# Substitutions in a minibinder against a Bradyrhizobium HPt domain

Target, an HPt domain-containing protein from Bradyrhizobium: MPLIDQDQLELLRAALDPDELRAMLAELPMAAEEGLAAIRTALLAGDLAQVRKAAHVLKGSSSSLGAGRLAELARMIELDLTTPEEITAHLPLLSETIGVTTDELSRVADRV

Starting binder, 66 residues: MLTAEQFRRFVERGAAPRDLRESPLARRAYLLVRDRVRRDQAPAGRLEELDRALEGHFEAYDRAFQ

Structure prediction before any mutation:
Amino acid sequence: MPLIDQDQLELLRAALDPDELRAMLAELPMAAEEGLAAIRTALLAGDLAQVRKAAHVLKGSSSSLGAGRLAELARMIELDLTTPEEITAHLPLLSETIGVTTDELSRVADRV
Amino acid sequence: MLTAEQFRRFVERGAAPRDLRESPLARRAYLLVRDRVRRDQAPAGRLEELDRALEGHFEAYDRAFQ
Repeated sequence: MPLIDQDQLELLRAALDPDELRAMLAELPMAAEEGLAAIRTALLAGDLAQVRKAAHVLKGSSSSLGAGRLAELARMIELDLTTPEEITAHLPLLSETIGVTTDELSRVADRV
Repeated sequence: MLTAEQFRRFVERGAAPRDLRESPLARRAYLLVRDRVRRDQAPAGRLEELDRALEGHFEAYDRAFQ
């Protein structure tokens, strides 16, 4: 899965003023960290429905802004992983994916 | 000029309109892109044609956010 969905990013570039795009790209990392925190809290509470809801939100935000790998991982957590243990085991990968996505979106934003 | 086809591709690759209530960032992206395509198509009188080409996406969004 590519880190960035270039087709989606190109559509955003065509539609938005540079300042609007920069602001959105800067907001996604924060929204993703909030999503990760929400998933962790829901897992500690044993609330799998809330885990899936938080993953669903992260998937929507990520896919809309072209964070393709992050969106796919959020989809897996929402739809494919069935146990709290499986989901917990994927949180290090989710955290790492947010980090590399943040770095790449920062580079994209600098070139807008 | 942003076209109806480009807007459809954007929506198809992003969050579905019904789910935008729970994804504020996706909602903001959707609204900005929608406003742009409307601005680009309005001078030619193509807004009704745009809505038909998008199979009611505008109406579905408005219903989800009432």

The site is mostly helical. Target Leu11, Leu12, Ala14, Ala15, Leu16, Met24, Leu28 and Leu65 offer nonpolar surface, while Asp5, Asp7, Glu20 and Glu27 supply negative charge. Another stretch of the target presents His56, Lys59 and the small residues Gly60, Ser61, Ser63 and Ser64.

All structures and outcomes here are computed, not measured. Each trial modifies the reference, meaning the best design so far, beginning with the starting binder.

## Trial 1

Problem: Binder Arg36, in helix 3, rests against target Ala15 and hydrogen-bonds to the target backbone at Ala14 and Ala15. Is predicted binding tighter or looser after changing arginine 36 to tyrosine?

Solution: Looser, so the reference stands. Tyrosine lies against both alanines but loses the hydrogen bonds. Arginine's flexible reach and hydrogen-bond donors probably suit these backbone carbonyls better than a ring does.

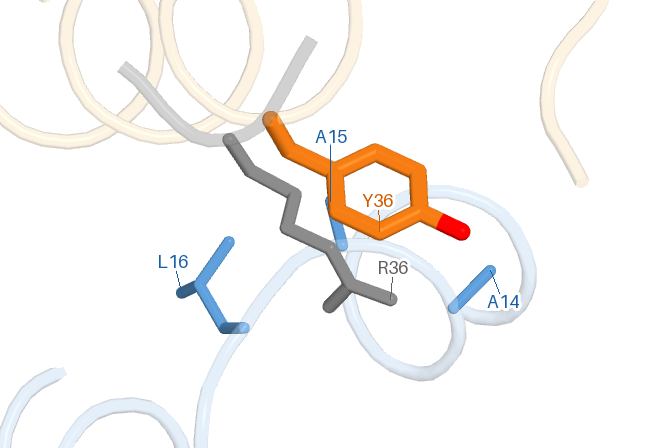
Arginine 36 (gray) to tyrosine (orange), with target Ala14, Ala15 and Leu16 in blue. Dashes in these pictures mark polar contacts in a single prediction; the text counts only contacts that most of the models share.

## Trial 2

Problem: Binder Arg9 grazes target Asp7, Gln8 and Leu11; binder Asp19 hydrogen-bonds to target His56; binder Leu25 nestles among target Met24, Glu27, Leu28 and Leu65. What is the verdict on changing arginine 9 to proline, aspartate 19 to glycine and leucine 25 to phenylalanine?

Solution: Unfavourable, with far weaker predicted binding, and the reference stays. The variant cannot be placed reliably on the target. Proline and glycine may destabilize their helices, and phenylalanine may crowd its site, but their effects cannot be separated.

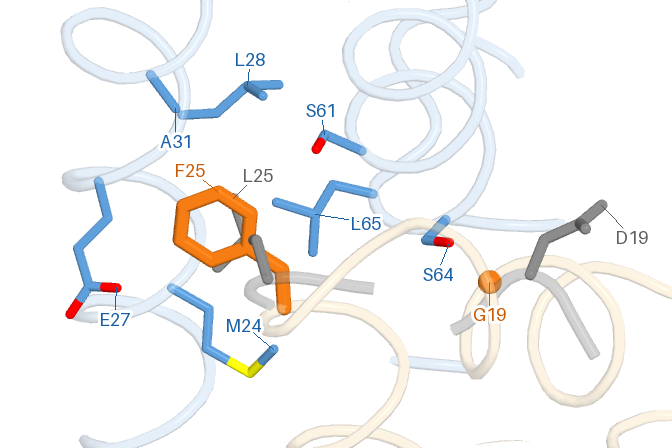
Leucine 25 to phenylalanine and aspartate 19 to glycine, with target residues including Met24, Leu28 and Leu65.

## Trial 3

Problem: Binder Leu25, in helix 3, meets a largely nonpolar target patch that also includes Glu27. Does changing leucine 25 to glutamate give a stronger predicted binder than the reference?

Solution: No, a weaker one, which is set aside. Glutamate touches target Ala31 and hydrogen-bonds to Ser61, but sits near the like charge of Glu27. Repulsion and lost hydrophobic packing probably outweigh the new bond.

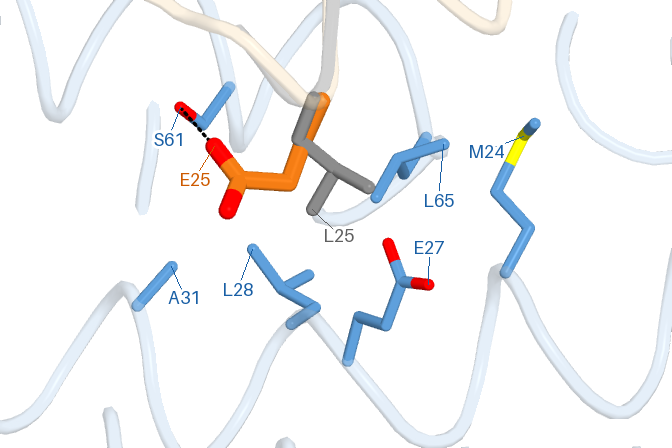
Leucine 25 to glutamate, with target Met24, Glu27, Leu28, Ala31, Ser61 and Leu65.

## Trial 4

Problem: Binder Phe10, in helix 1, lies against target Gln8, Leu11 and Leu12, and its backbone hydrogen-bonds to Gln8. Is predicted binding worse after changing phenylalanine 10 to serine?

Solution: Yes, it is worse, so phenylalanine stays. Serine hydrogen-bonds to target Gln8 and touches Leu11 but misses Leu12, and binder Gln6 loses its contact with Leu11. A small polar group probably covers these leucines too poorly.

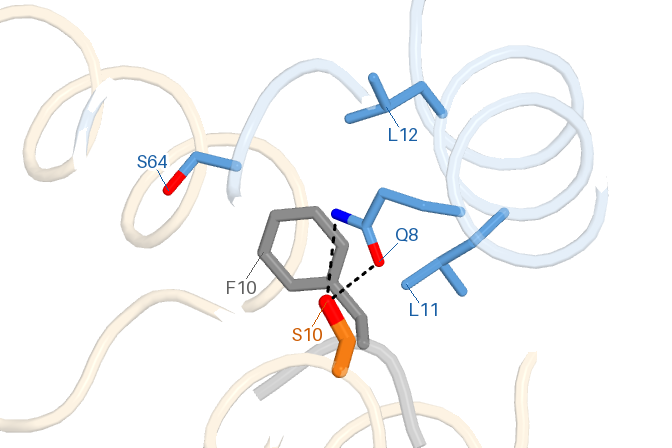
Phenylalanine 10 to serine, with target Gln8, Leu11, Leu12 and Ser64.

## Trial 5

Problem: In binder helix 3, Ala26 skims target Gly60, Ser61 and Ser64, Ala29 touches target Met24, and Arg36 bonds to the target backbone. Is binding tighter or looser after changing alanine 26 to leucine, alanine 29 to glutamate and arginine 36 to lysine?

Solution: Much looser, by prediction, and none is kept. No dependable bound structure emerges. Added bulk, a charge beside methionine or lysine's more limited hydrogen bonding could each contribute.

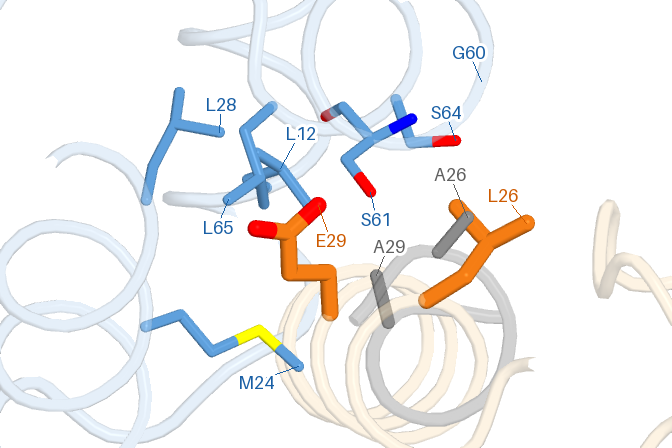
Alanine 26 to leucine and alanine 29 to glutamate, overlaid on the earlier design's pose, with target residues including Met24, Gly60 and Ser64.

## Trial 6

Problem: Binder Arg13, in helix 1, forms salt bridges with target Asp5 and Asp7. What is the verdict on arginine 13 to asparagine?

Solution: Neutral. Predicted binding is about the same, and arginine stays. Asparagine instead touches and hydrogen-bonds to target Gln8. This may compensate, or the salt bridges may be worth little in competition with water.

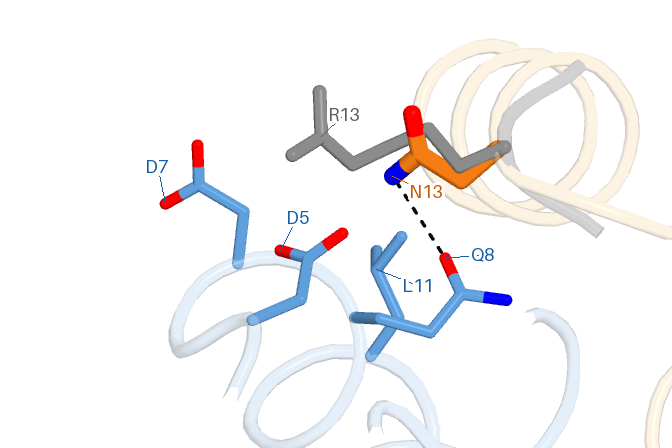
Arginine 13 to asparagine, with target Asp5, Asp7, Gln8 and Leu11.

## Trial 7

Problem: Binder Leu2, in the N-terminal loop, touches target Ala15. Does changing leucine 2 to glycine give a stronger predicted binder than the reference?

Solution: No, a weaker one, and it is dropped. Glycine makes no lasting target contact. Binder Ser23 and Leu25 pick up target Val57 and Ser61 respectively, while binder Leu32 loses target Glu20. A nonpolar side chain at position 2 likely helps hold this end down.

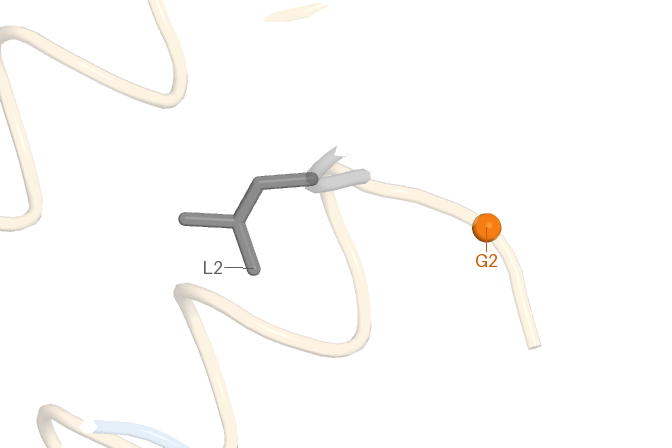
Leucine 2 to glycine, with the old binder overlaid on the new pose and no target residue near enough to draw.

## Trial 8

Problem: Binder Glu22, in helix 2, only brushes target Lys53, His56 and Val57. Is predicted binding worse after changing glutamate 22 to lysine?

Solution: No, it is roughly equivalent, and the reference stands. Lysine likewise just skirts target His56 and Val57. Tolerance of a reversed charge suggests that this position contributes little.

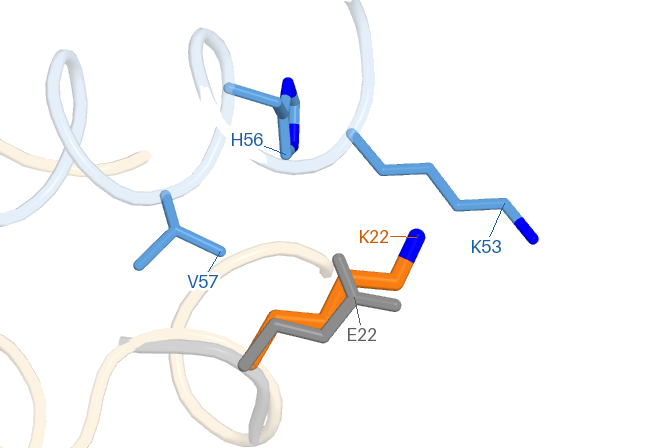
Glutamate 22 to lysine, with target Lys53, His56 and Val57.

## Trial 9

Problem: Binder Leu2 still rests on target Ala15. Is predicted binding tighter or looser after changing leucine 2 to phenylalanine?

Solution: Much tighter, and this variant becomes the reference. The ring spans target Ala14 and Ala15, and binder Arg9 now settles against target Leu11. The small alanines probably offer a shallow surface that a broad ring covers well, which also fits the loss with glycine.

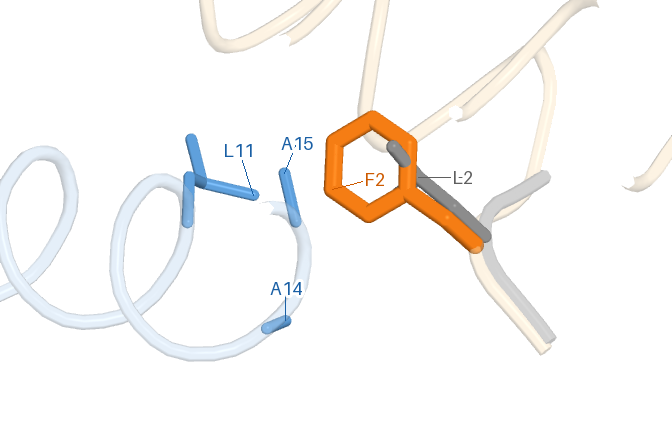
Leucine 2 to phenylalanine, with target Leu11, Ala14 and Ala15.

## Trial 10

Problem: Binder Gln6, in helix 1, lies against target Leu11. What is the verdict on glutamine 6 to tryptophan?

Solution: Unfavourable, with far weaker predicted binding, so glutamine stays. Tryptophan reaches target Leu11 and Ala15, and some packing appears elsewhere. However, hydrogen bonds vanish between binder Phe10 and target Gln8, binder Ala15 and target Ser64, and binder Arg36 and target Ala14. The bulky ring may push the binder out of register.

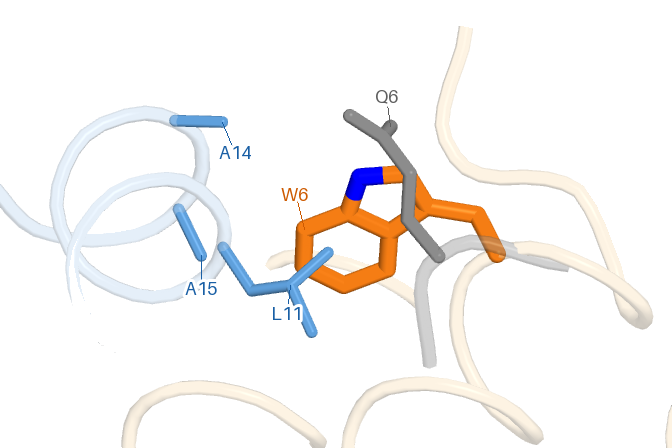
Glutamine 6 to tryptophan, with target Leu11, Ala14 and Ala15.

## Trial 11

Problem: Binder Phe10 covers target Leu11 and Leu12, binder Arg13 pairs with target Asp5 and Asp7, and binder Arg36 holds the target backbone. Does changing phenylalanine 10 to histidine, arginine 13 to histidine and arginine 36 to isoleucine give a stronger predicted binder?

Solution: No, a far weaker one, with no trustworthy placement on the target. The reference stands. Earlier single substitutions make positions 10 and 36 plausible causes, though this trial isolates neither.

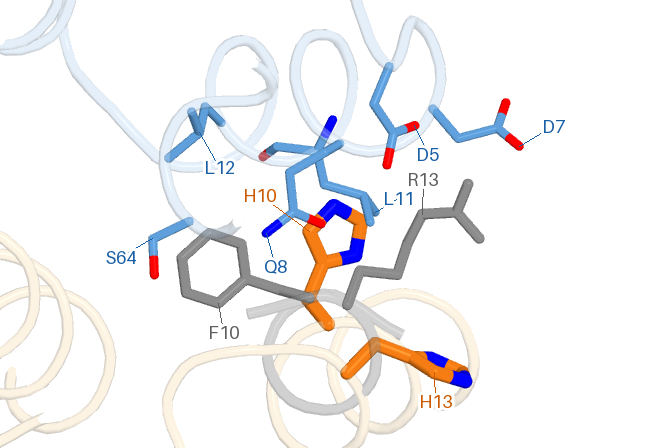
Phenylalanine 10 and arginine 13 each to histidine, overlaid on the earlier design's pose, with target residues including Asp5, Asp7, Leu11 and Leu12.

## Trial 12

Problem: Binder Pro43, in helix 3, and His57 and Phe65, in helix 4, have no persistent target contact. Is predicted binding worse after changing proline 43 to glutamate, histidine 57 to isoleucine and phenylalanine 65 to leucine?

Solution: No, it is better, and all three enter the reference. The new residues also stay off the target. A backbone hydrogen bond from binder Gly14 to target Ser63 appears as that from binder Ala15 to target Ser64 disappears, and binder Asp19 shifts its packing from target His56 to Gly60. These contacts do not readily explain the gain; an effect on the binder's own fold is possible.

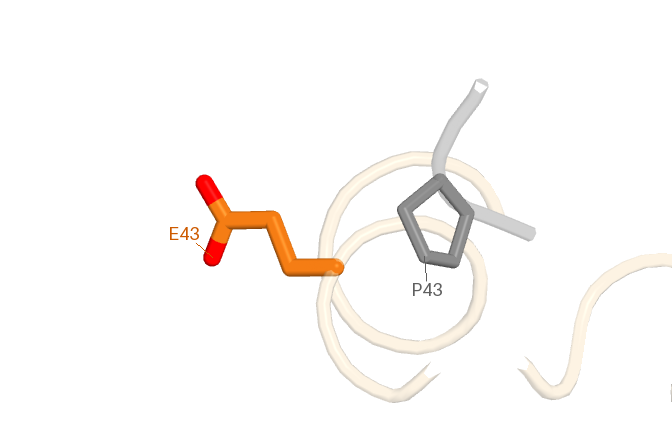
Proline 43 to glutamate, with no target residue near enough to draw.

## Trial 13

Problem: Binder Ala15, in a loop, and Ala26 lightly touch the target around Gly60 and Ser64, while binder Glu22 grazes target Lys53 and Val57. Is predicted binding tighter or looser after changing alanine 15 to glycine, glutamate 22 to glutamine and alanine 26 to leucine?

Solution: Looser, so none is kept. The glycine backbone hydrogen-bonds to target Gly60 and Ser64, glutamine meets target Val57, and leucine still makes little contact. Binder Arg13 replaces Gly14 in bonding to target Ser63, and helix 1 loses packing against target Asp7 and Gln8. That loss, or a floppier loop, may outweigh the new bonds, but no single substitution can be blamed.

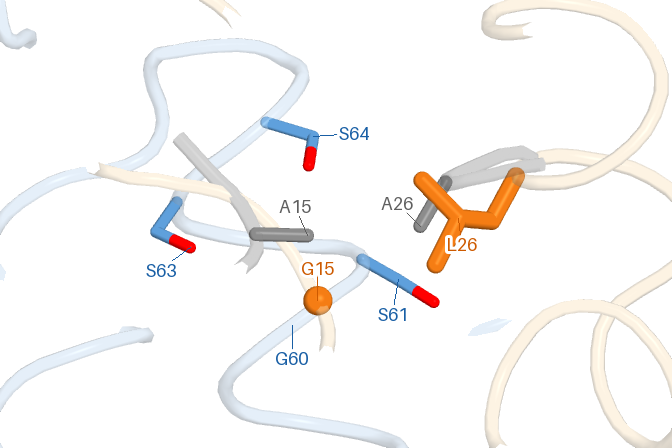
Alanine 15 to glycine and alanine 26 to leucine, with target Gly60, Ser61, Ser63 and Ser64.

## Trial 14

Problem: Binder Ala15 scarcely reaches target Gly60, Ser63 and Ser64. What is the verdict on alanine 15 to valine?

Solution: Favourable: predicted binding improves, and valine joins the reference. It sits against target Ser64, whose backbone now hydrogen-bonds to that of binder Gly14. Binder Asp19 also gains a salt bridge with target Lys59. The branched side chain probably fills a small gap and steadies the loop.

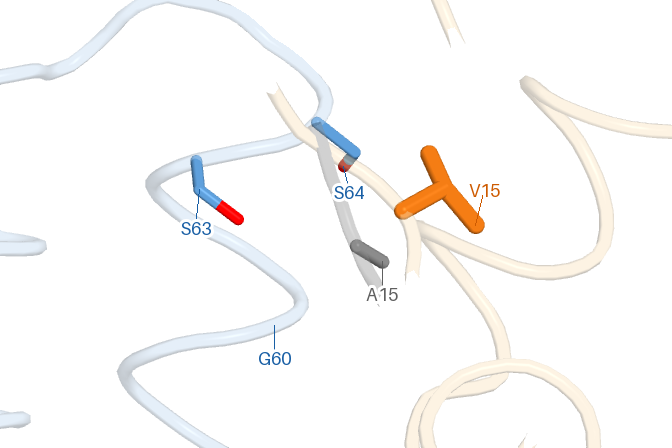
Alanine 15 to valine, with target Gly60, Ser63 and Ser64.

## Trial 15

Problem: Binder Phe2 covers target Ala14 and Ala15. Does changing phenylalanine 2 to tyrosine give a stronger predicted binder than the reference?

Solution: No, an about equivalent one, so phenylalanine stays. Tyrosine covers the same alanines, touches target Leu11 and hydrogen-bonds to its backbone, while binder Asp19 loses its salt bridge to target Lys59. The shared aromatic ring seems to supply most of the benefit.

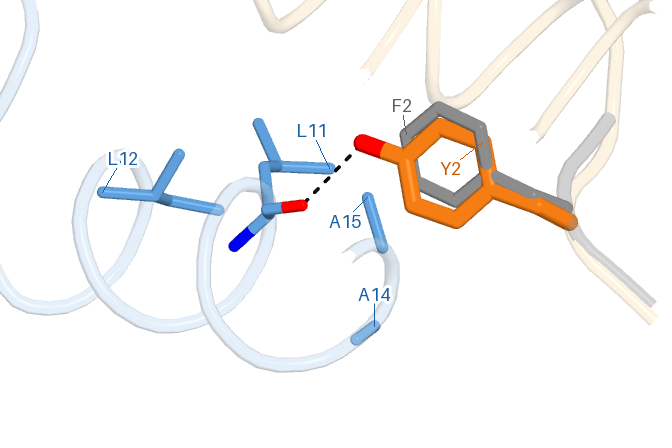
Phenylalanine 2 to tyrosine, with target Leu11, Leu12, Ala14 and Ala15.

## Trial 16

Problem: Binder Asp19 engages target His56, Lys59 and Gly60; binder Arg28 lies on target Met24 and pairs with Glu27; binder Arg36 bonds to the target backbone. Is predicted binding worse after changing aspartate 19 to leucine, arginine 28 to histidine and arginine 36 to isoleucine?

Solution: Yes, far worse, and the reference stands. Leucine touches target His56 and Gly60 without polar bonds. Histidine keeps target Met24 but trades the Glu27 salt bridge for a hydrogen bond, and isoleucine hardly reaches the target. Binder Arg18 also loses target His56 and Glu78, and binder Leu25 loses target Met24. The combined loss of polar interactions is a likely cause.

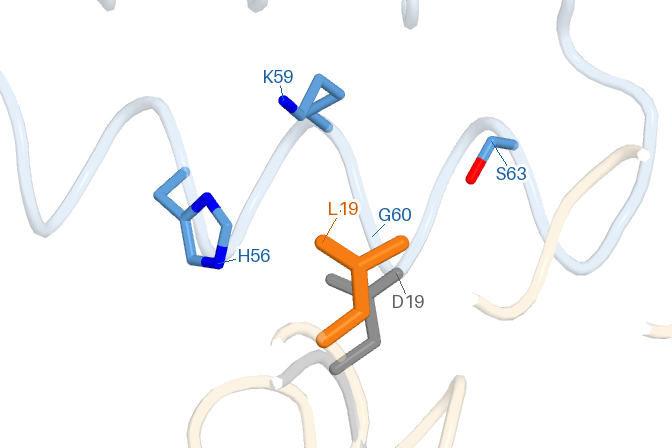
Aspartate 19 to leucine, with target His56, Lys59, Gly60 and Ser63.

## The resulting design

The best design is that of trial 14, predicted to bind far better than the start. It carries leucine 2 to phenylalanine, alanine 15 to valine, proline 43 to glutamate, histidine 57 to isoleucine and phenylalanine 65 to leucine.

Its sequence: MFTAEQFRRFVERGVAPRDLRESPLARRAYLLVRDRVRRDQAEAGRLEELDRALEGIFEAYDRALQ

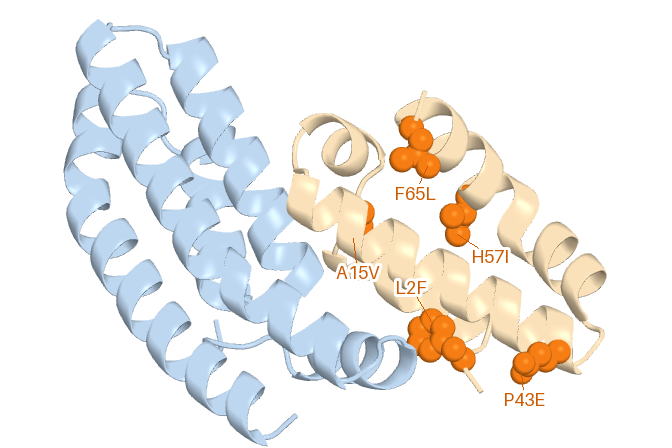
The final complex, with the target pale blue, the binder pale orange and side chains that differ from the start as orange spheres.

## What this target wants

The predictions favor nonpolar cover at three binder positions: an aromatic ring at 2 over target Ala14 and Ala15, phenylalanine at 10 over target Leu11 and Leu12, and leucine at 25 among target Met24, Leu28 and Leu65. They also favor valine at binder position 15, against target Ser64, and arginine at 36, bonding to the target backbone.

Binder Asp19 and Arg28 complement target Lys59 and Glu27, although neither is tested alone. Binder positions 13 and 22 each tolerate the polar replacement tried singly, and the substitutions at 43, 57 and 65 are supported only as a group.

The predictions argue against shrinking binder positions 2 or 10, placing negative charge at 25, putting tryptophan at 6 or replacing arginine at 36. They favor added bulk where it extends packing while leaving the surrounding hydrogen bonds intact.